The target is ATP synthase subunit delta, mitochondrial, from Ascomycota.

Target sequence: MNSLRIARAALRVRPTAVRAPLQRRGYAEAVADKIKLSLSLPHQAIYKSQDVVQVNIPAVSGEMGVLANHVPSIEQLKPGLVEVIEESGSNKQYFLSGGFAVVQPGSKLSINAVEGYALEDFSAEAVRAQIAEAQKIVSGGGSQQDIAEAQVELEVLESLQAVLK

Starting binder sequence: GEEELLEVMREAFKRAGVEDADEIIDFIERQLRERGFSYFARRYFGLATTPEVIIRLFKEFPELAAEFFMRLLRR

In silico complex, binder last:
Amino acid sequence: MNSLRIARAALRVRPTAVRAPLQRRGYAEAVADKIKLSLSLPHQAIYKSQDVVQVNIPAVSGEMGVLANHVPSIEQLKPGLVEVIEESGSNKQYFLSGGFAVVQPGSKLSINAVEGYALEDFSAEAVRAQIAEAQKIVSGGGSQQDIAEAQVELEVLESLQAVLK
Amino acid sequence: GEEELLEVMREAFKRAGVEDADEIIDFIERQLRERGFSYFARRYFGLATTPEVIIRLFKEFPELAAEFFMRLLRR
Repeated sequence: MNSLRIARAALRVRPTAVRAPLQRRGYAEAVADKIKLSLSLPHQAIYKSQDVVQVNIPAVSGEMGVLANHVPSIEQLKPGLVEVIEESGSNKQYFLSGGFAVVQPGSKLSINAVEGYALEDFSAEAVRAQIAEAQKIVSGGGSQQDIAEAQVELEVLESLQAVLK
Repeated sequence: GEEELLEVMREAFKRAGVEDADEIIDFIERQLRERGFSYFARRYFGLATTPEVIIRLFKEFPELAAEFFMRLLRR
């Protein structure tokens, strides 16, 4: 059972795929370096080896922007925002409940997340309700596993609440 | 599942030259059996995750993942 189901419980609405592909890059600006981003959830890929301008990640070591030619490494992601600046100039914000980011040679970035949704899909009211539910479990004296799961959920929800407003 | 997790981690440790790979895997298996995955992940990875995410990490980047986990285990 996935203990990190916060994104679904806090959704205001379900995401809808309403966008026609923005195919033509006829107005390409000179962009110094691009990153090939793969951002994957267990059930879907949000980005699949797609060129983007910049990715900001909530690494445990601190909030960081991914740089081209970074030494291969793995970063743990704490609950927080991943920001993707696309070639079109769009900024997309995704709240991830955790996961790993792997930086590879050649400006490749692979993010495997437990759960994640566009930040705009969350309701602050629903998040507050979910925090209250998790707090009851933490204080209720359940099993060690139940309490550990609720503590993880609280950490995620509190981080989400902090970026909503 | 958890059986696949142990298999991919064992293979990655061997590829990375970890001498006590079998002992580490036995330890992980015991933690999973006695405490469950969520406890293991929070205690040793320091964050919320799932077996599927870790399996992907170890399959795609076995040497990096092994080095990364050994660093976490020593904390």

All structures and effects described here are computed from models of the binding interface, and none is measured.

Mutant 1 combines Y39W in helix 3, L47R in a loop and E60K in helix 4. The starting binder has no reliable pose, so the original residues have no assignable contacts. As a result of these edits, predicted affinity decreases. The mutant cannot be placed reliably either, leaving no contacts to explain the decline.

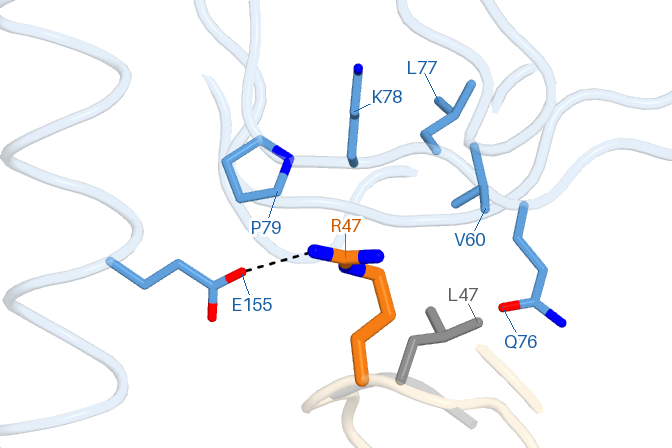
L47R near target Gln76, Lys78 and Glu155, with the old binder superposed on the new pose (old side chain gray, new orange, target residues blue). Dashes in these pictures mark polar contacts in a single prediction; the description keeps to bonds found in a majority of the models.

Mutant 2 carries A48R in a loop and F68Y in helix 5, again at positions without defined contacts. When these edits are introduced, predicted binding improves, and the mutant becomes the parent sequence. A pose now emerges: Arg48 lies against target Val152, while Tyr68 rests on target Ile74 and hydrogen-bonds to Gln76. The added hydroxyl may help fix the orientation, although either edit could be responsible.

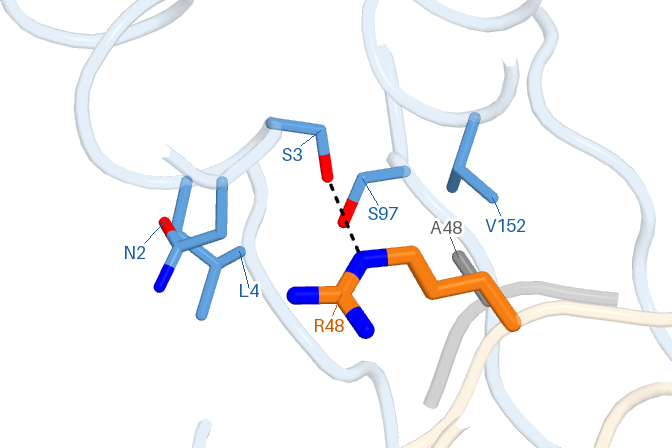
A48R with target Ser97 and Val152.

Mutant 3 makes F61I, Y68M and L72Y. Loop residue Phe61 covers target Val102, Gln104 and Ser110, Tyr68 engages target Ile74 and Gln76, and Leu72 in helix 5 grazes that glutamine. In predicted binding, the advantage goes to the parent sequence by a wide margin. The mutant has no dependable pose, plausibly because two contacting rings and a hydrogen bond are removed together.

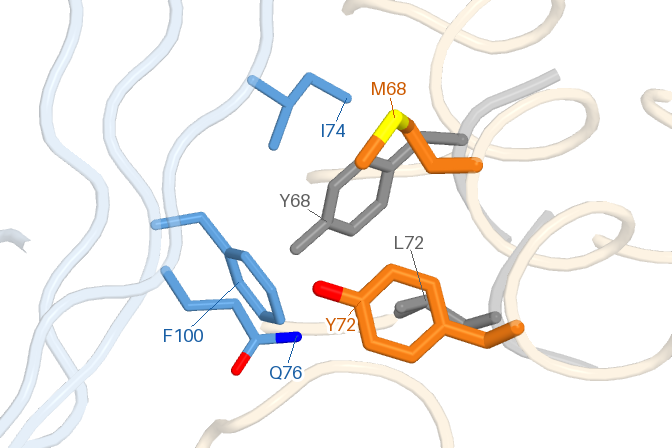
Y68M and L72Y near target Ile74, Gln76 and Phe100, superposed on the parent pose.

Mutant 4 introduces L57F, Y68F and L72M. Leu57 in helix 4 contacts target Ile74 and Phe100, while Tyr68 and Leu72 sit by target Gln76. With these edits in the binder, predicted affinity falls steeply. No clear pose remains. Phe68 lacks the hydroxyl for bonding to the glutamine, and a ring at 57 may fit poorly.

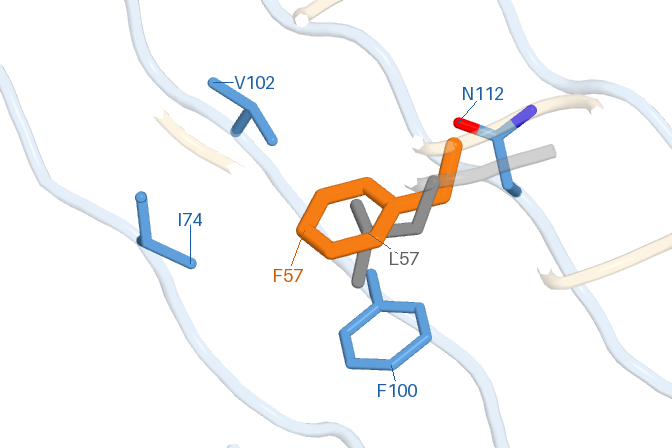
L57F with target Ile74, Phe100 and Val102.

Mutant 5 combines L47P with V53Y and R56K in helix 4. Leu47 touches target Gln76, and Val53 touches target Phe100 and Val114. Arg56 lies against target Asn112 and hydrogen-bonds to the backbone of target Leu41 and Pro42. As a result of the edits, predicted affinity increases greatly, and this becomes the parent sequence.

In a shifted pose, Pro47 meets target Val152 and Lys56 makes no stable contact. Tyr53 spreads over target Gly99, Phe100, Asn112 and Val114, hydrogen-bonding to the backbone of Phe100 and Asn112. Elsewhere, binder Phe45 reaches target Phe100, Arg48 forms a salt bridge with target Glu115, and Arg71 bonds to the backbone of target Ile74. Binder Ile54 and Phe69 leave target Phe100, and Leu57 leaves target Ile74. Tyrosine's pairing of a broad ring with a polar tip probably suits this strand surface, though its contribution is not isolated.

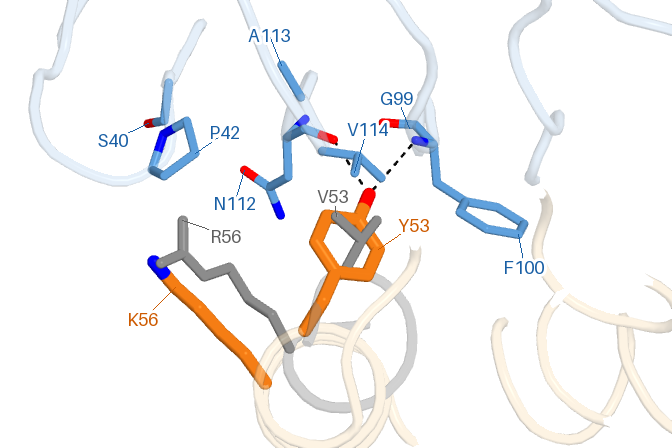
V53Y and R56K with target Pro42, Phe100, Asn112 and Val114.

Mutant 6 carries G17A, F61L and A65Y. Loop residue Gly17 has no persistent contact, Phe61 covers target Val102, Gln104 and Ser110, and Ala65 in helix 5 brushes target Ile74. When these edits enter the parent sequence, modelled binding is weakened. Ala17 stays off the interface, Leu61 loses target Ser110, and Tyr65 contacts target Ile74, Phe100 and Val102. The pose moves, bringing binder Lys56 and Leu57 to target Asn112 but breaking the backbone bond made by Arg71. The extra bulk at 65 may displace more than it adds.

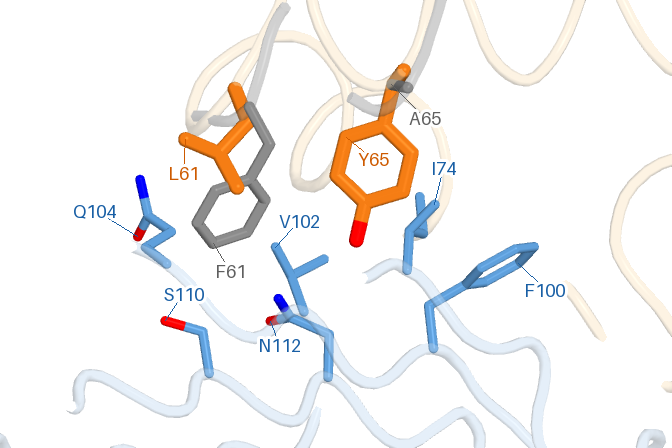
F61L and A65Y with target Ile74, Phe100, Val102 and Gln104.

Mutant 7 makes R48M and L64I. Arg48 pairs with target Glu115, and Leu64 in helix 5 sits on target Ser73 and Ile74. The predicted binding comparison strongly favors the parent sequence. The mutant's placement is uncertain. Methionine cannot form the salt bridge, and β-branched isoleucine may suit the helix and its packing less well than leucine.

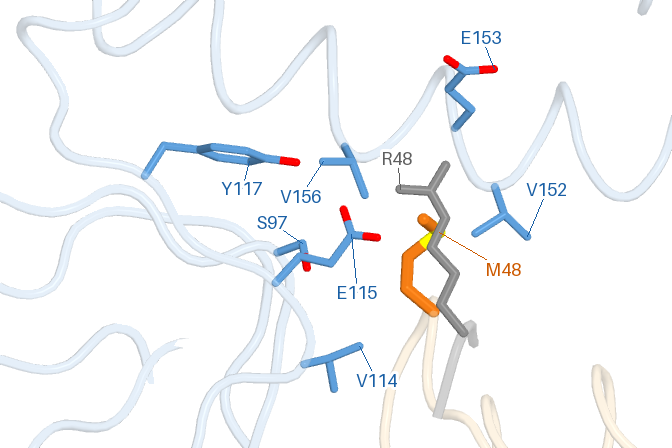
R48M with target Glu115 and Val152.

Mutant 8 introduces Y53W, E63N and R71E. Tyr53 bonds to the backbone of target Phe100 and Asn112. In helix 5, Glu63 has no lasting contact and Arg71 bonds to the backbone of target Ile74. With these edits, expected affinity falls sharply. No pose is well supported. Tryptophan probably cannot reproduce the tyrosine's bonding geometry, and glutamate cannot donate a hydrogen bond as arginine does.

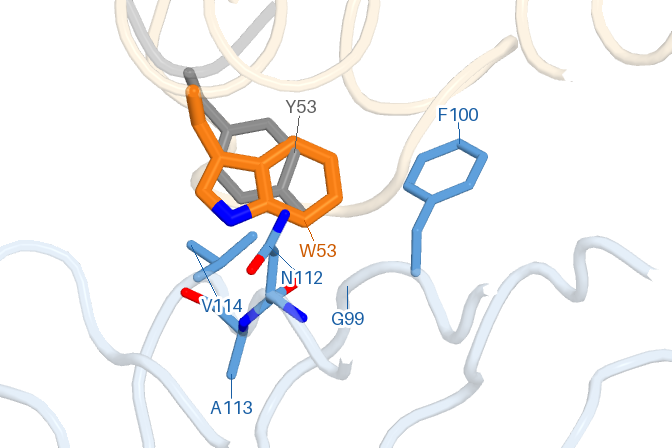
Y53W with target Gly99, Phe100, Asn112 and Val114.

Mutant 9 combines R48A, L57K and E63A. Arg48 pairs with target Glu115, Leu57 rests on target Phe100, and Glu63 has no steady partner. As a result of the edits, computed affinity decreases greatly. The pose is lost, consistent with removing a salt bridge while placing a charge against a hydrophobic surface.

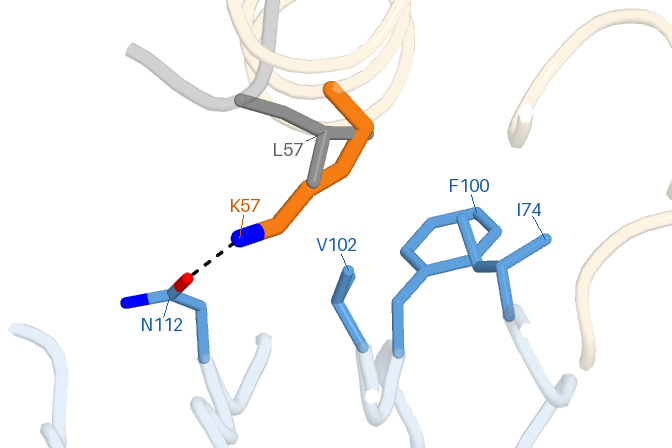
L57K with target Ile74, Phe100 and Val102.

Mutant 10 carries F45L, L64I and R71F. Phe45 in helix 3 lies on target Phe100 and bonds through its backbone to target Gln76. Leu64 contacts target Ser73 and Ile74, and Arg71 bonds to the latter's backbone. When these edits are introduced, predicted binding is severely weakened. The binder has no settled position, perhaps because both an aromatic pairing and a hydrogen-bond donor are gone.

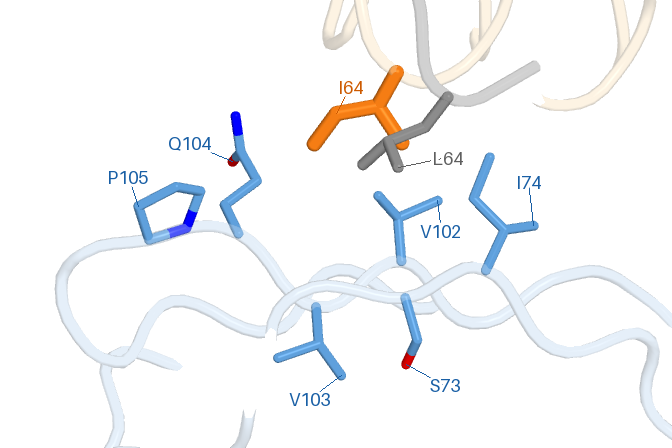
L64I with target Ser73, Ile74 and Val102.

Mutant 11 makes F45H and E60R. Phe45 engages target Gln76 and Phe100, and Glu60 hydrogen-bonds to target Asn112. In modelled binding, the parent sequence has a large advantage. The mutant lacks a credible pose. Histidine is a more polar partner for the target's phenyl ring, and the charge reversal at 60 may disrupt the bond to the asparagine.

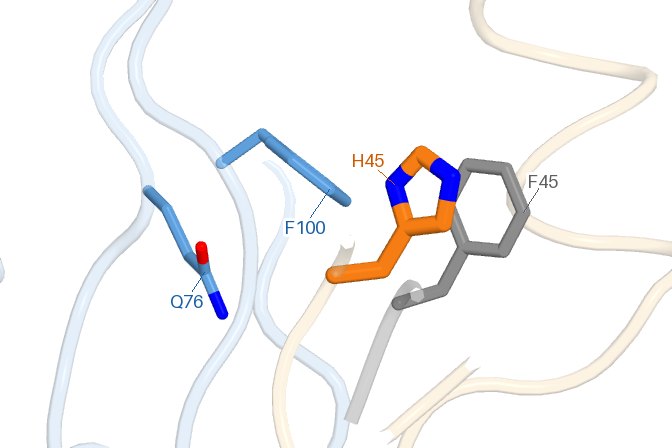
F45H with target Gln76 and Phe100.

Mutant 12 introduces P47N, L57Y and L64A. Pro47 touches target Val152, Leu57 touches target Phe100, and Leu64 touches target Ser73 and Ile74. With these edits in the binder, predicted affinity drops steeply. No reliable pose is found. All three nonpolar contacts change in size or polarity, which likely spoils their fit.

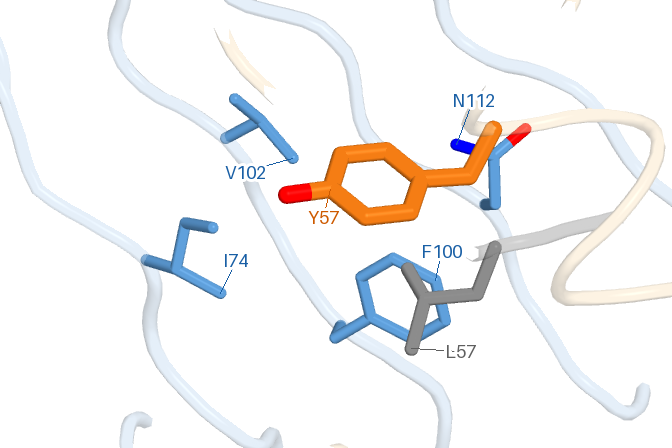
L57Y with target Ile74, Phe100 and Asn112.

Mutant 13 combines I25V and Q31E in helix 2 with L72Q in helix 5. None of the original residues contacts the target consistently. As a result of these edits, predicted affinity increases, and the mutant becomes the parent sequence. The pose shifts, but the new residues also make no consistent contact, so direct interactions do not explain the gain.

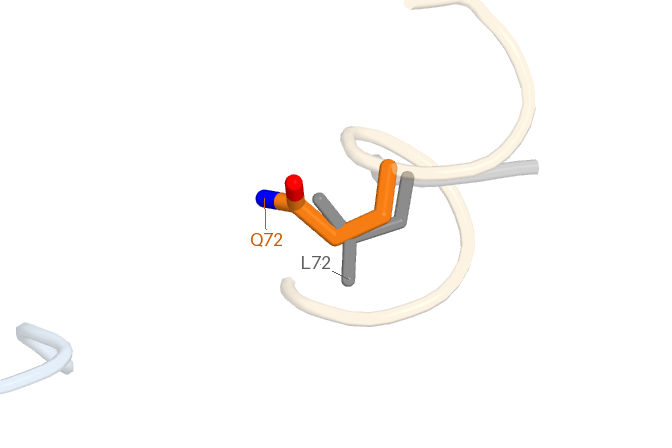
L72Q, with no target residue near enough to draw.

Mutant 14 carries R48Y, Y53R and F61Y. Arg48 now contacts target Val152 as well as Glu115, Tyr53 spans target Gly99, Phe100, Asn112 and Val114, and Phe61 covers target Val102, Gln104 and Ser110. When these edits enter the parent sequence, predicted binding is greatly weakened. The pose becomes indeterminate. Exchanging arginine and tyrosine probably leaves both sites mismatched, and the effect of the hydroxyl at 61 cannot be separated.

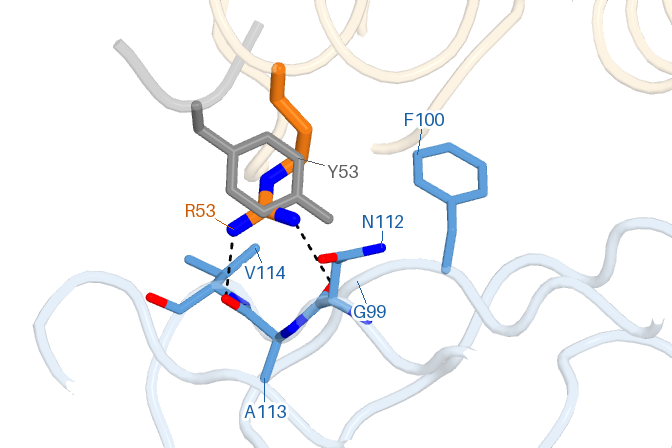
Y53R with target Phe100, Asn112 and Val114.

Mutant 15 makes Y44R, P47R and R48P. Tyr44 in helix 3 has no stable contact, Pro47 and Arg48 lie against target Val152, and Arg48 pairs with target Glu115. Computed binding heavily favors the parent sequence. The mutant cannot be placed with confidence. Moving the proline may reshape the loop, and the neighboring arginines apparently do not substitute for Arg48.

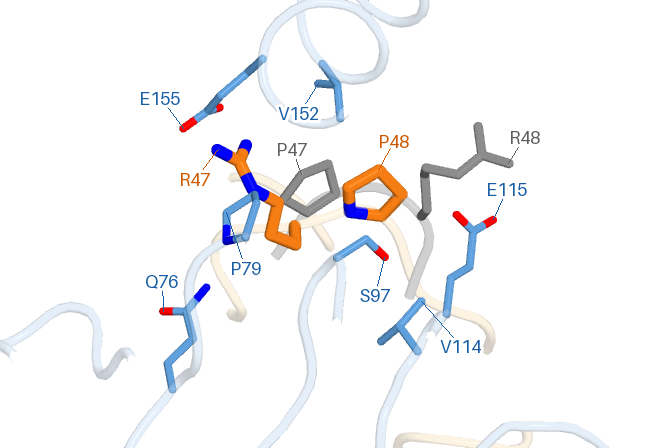
P47R and R48P near target Glu115, Val152 and Glu155, superposed on the parent pose.

Mutant 16 introduces L57F, L64K and A65K. Leu57 contacts target Phe100, Leu64 contacts target Ser73 and Ile74, and Ala65 skims that isoleucine. With these edits, expected affinity falls sharply. No trustworthy pose survives. Two lysines beside a hydrophobic residue are likely costly to bury, and the ring at 57 may add crowding.

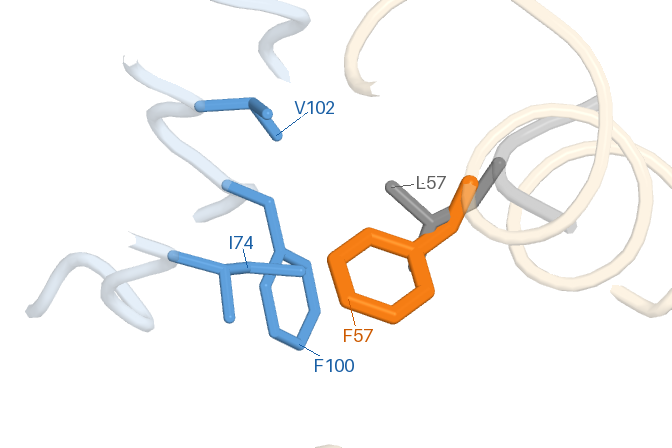
L57F near target Ile74, Phe100 and Val102, superposed on the parent pose.

Mutant 17 combines F45K, F61H and Y68E. Phe45 and Tyr68 both contact target Phe100 and bond to Gln76, with Tyr68 also on target Ile74. Phe61 covers target Val102, Gln104 and Ser110. As a result of the edits, predicted affinity decreases greatly. The pose is undefined, probably because polar or charged groups replace much of the aromatic surface.

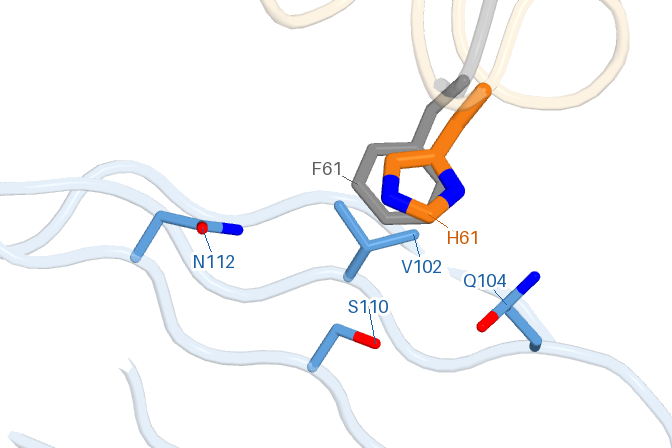
F61H with target Val102, Gln104 and Ser110.

Mutant 18 carries Y53Q and E60K. Tyr53 lies across target Gly99, Phe100, Asn112 and Val114 with its backbone bonds intact, while Glu60 now only grazes target Asn112. When these edits are introduced, modelled binding is much weakened. No convincing pose results. Glutamine can hydrogen-bond but lacks tyrosine's ring and reach, and Lys60 may also contribute.

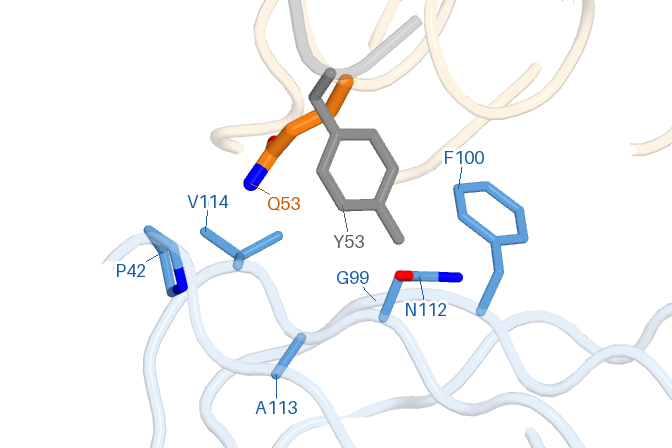
Y53Q with target Gly99, Phe100, Asn112 and Val114.

The best design overall is mutant 13, which carries I25V, Q31E, L47P, A48R, V53Y, R56K, F68Y and L72Q. It has a confidently modelled interface and far better predicted binding than the starting binder.

Final binder sequence: GEEELLEVMREAFKRAGVEDADEIVDFIERELRERGFSYFARRYFGPRTTPEYIIKLFKEFPELAAEYFMRQLRR

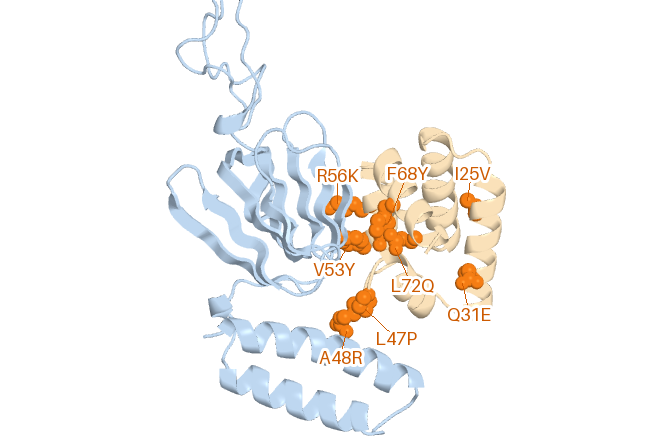
The final complex, with the target pale blue, the binder pale orange and side chains that differ from the start as orange spheres.

The predictions favor a binder that covers the target's strand surface around Ile74, Phe100 and Val102 with closely fitted nonpolar and aromatic side chains. On the binder, this means Phe45 and Leu57 against target Phe100, Phe61 over target Val102, and Leu64 against target Ser73 and Ile74. Tyrosines at 53 and 68 combine packing with hydrogen bonds, the first to the backbone of target Phe100 and Asn112 and the second to target Gln76. Arg48 supplies the charge for target Glu115 and joins Pro47 against target Val152, while Arg71 bonds to the backbone of target Ile74.

The predictions disfavor mutants that replace these rings or arginines, put charge at 45, 57, 64 or 65, enlarge 57 or 65 to an aromatic residue, or make 60 basic. Even conservative replacements such as L64I and Y68F appear only in mutants with poorer predicted binding. Because every mutant combines edits, each of these preferences is an inference about the individual position.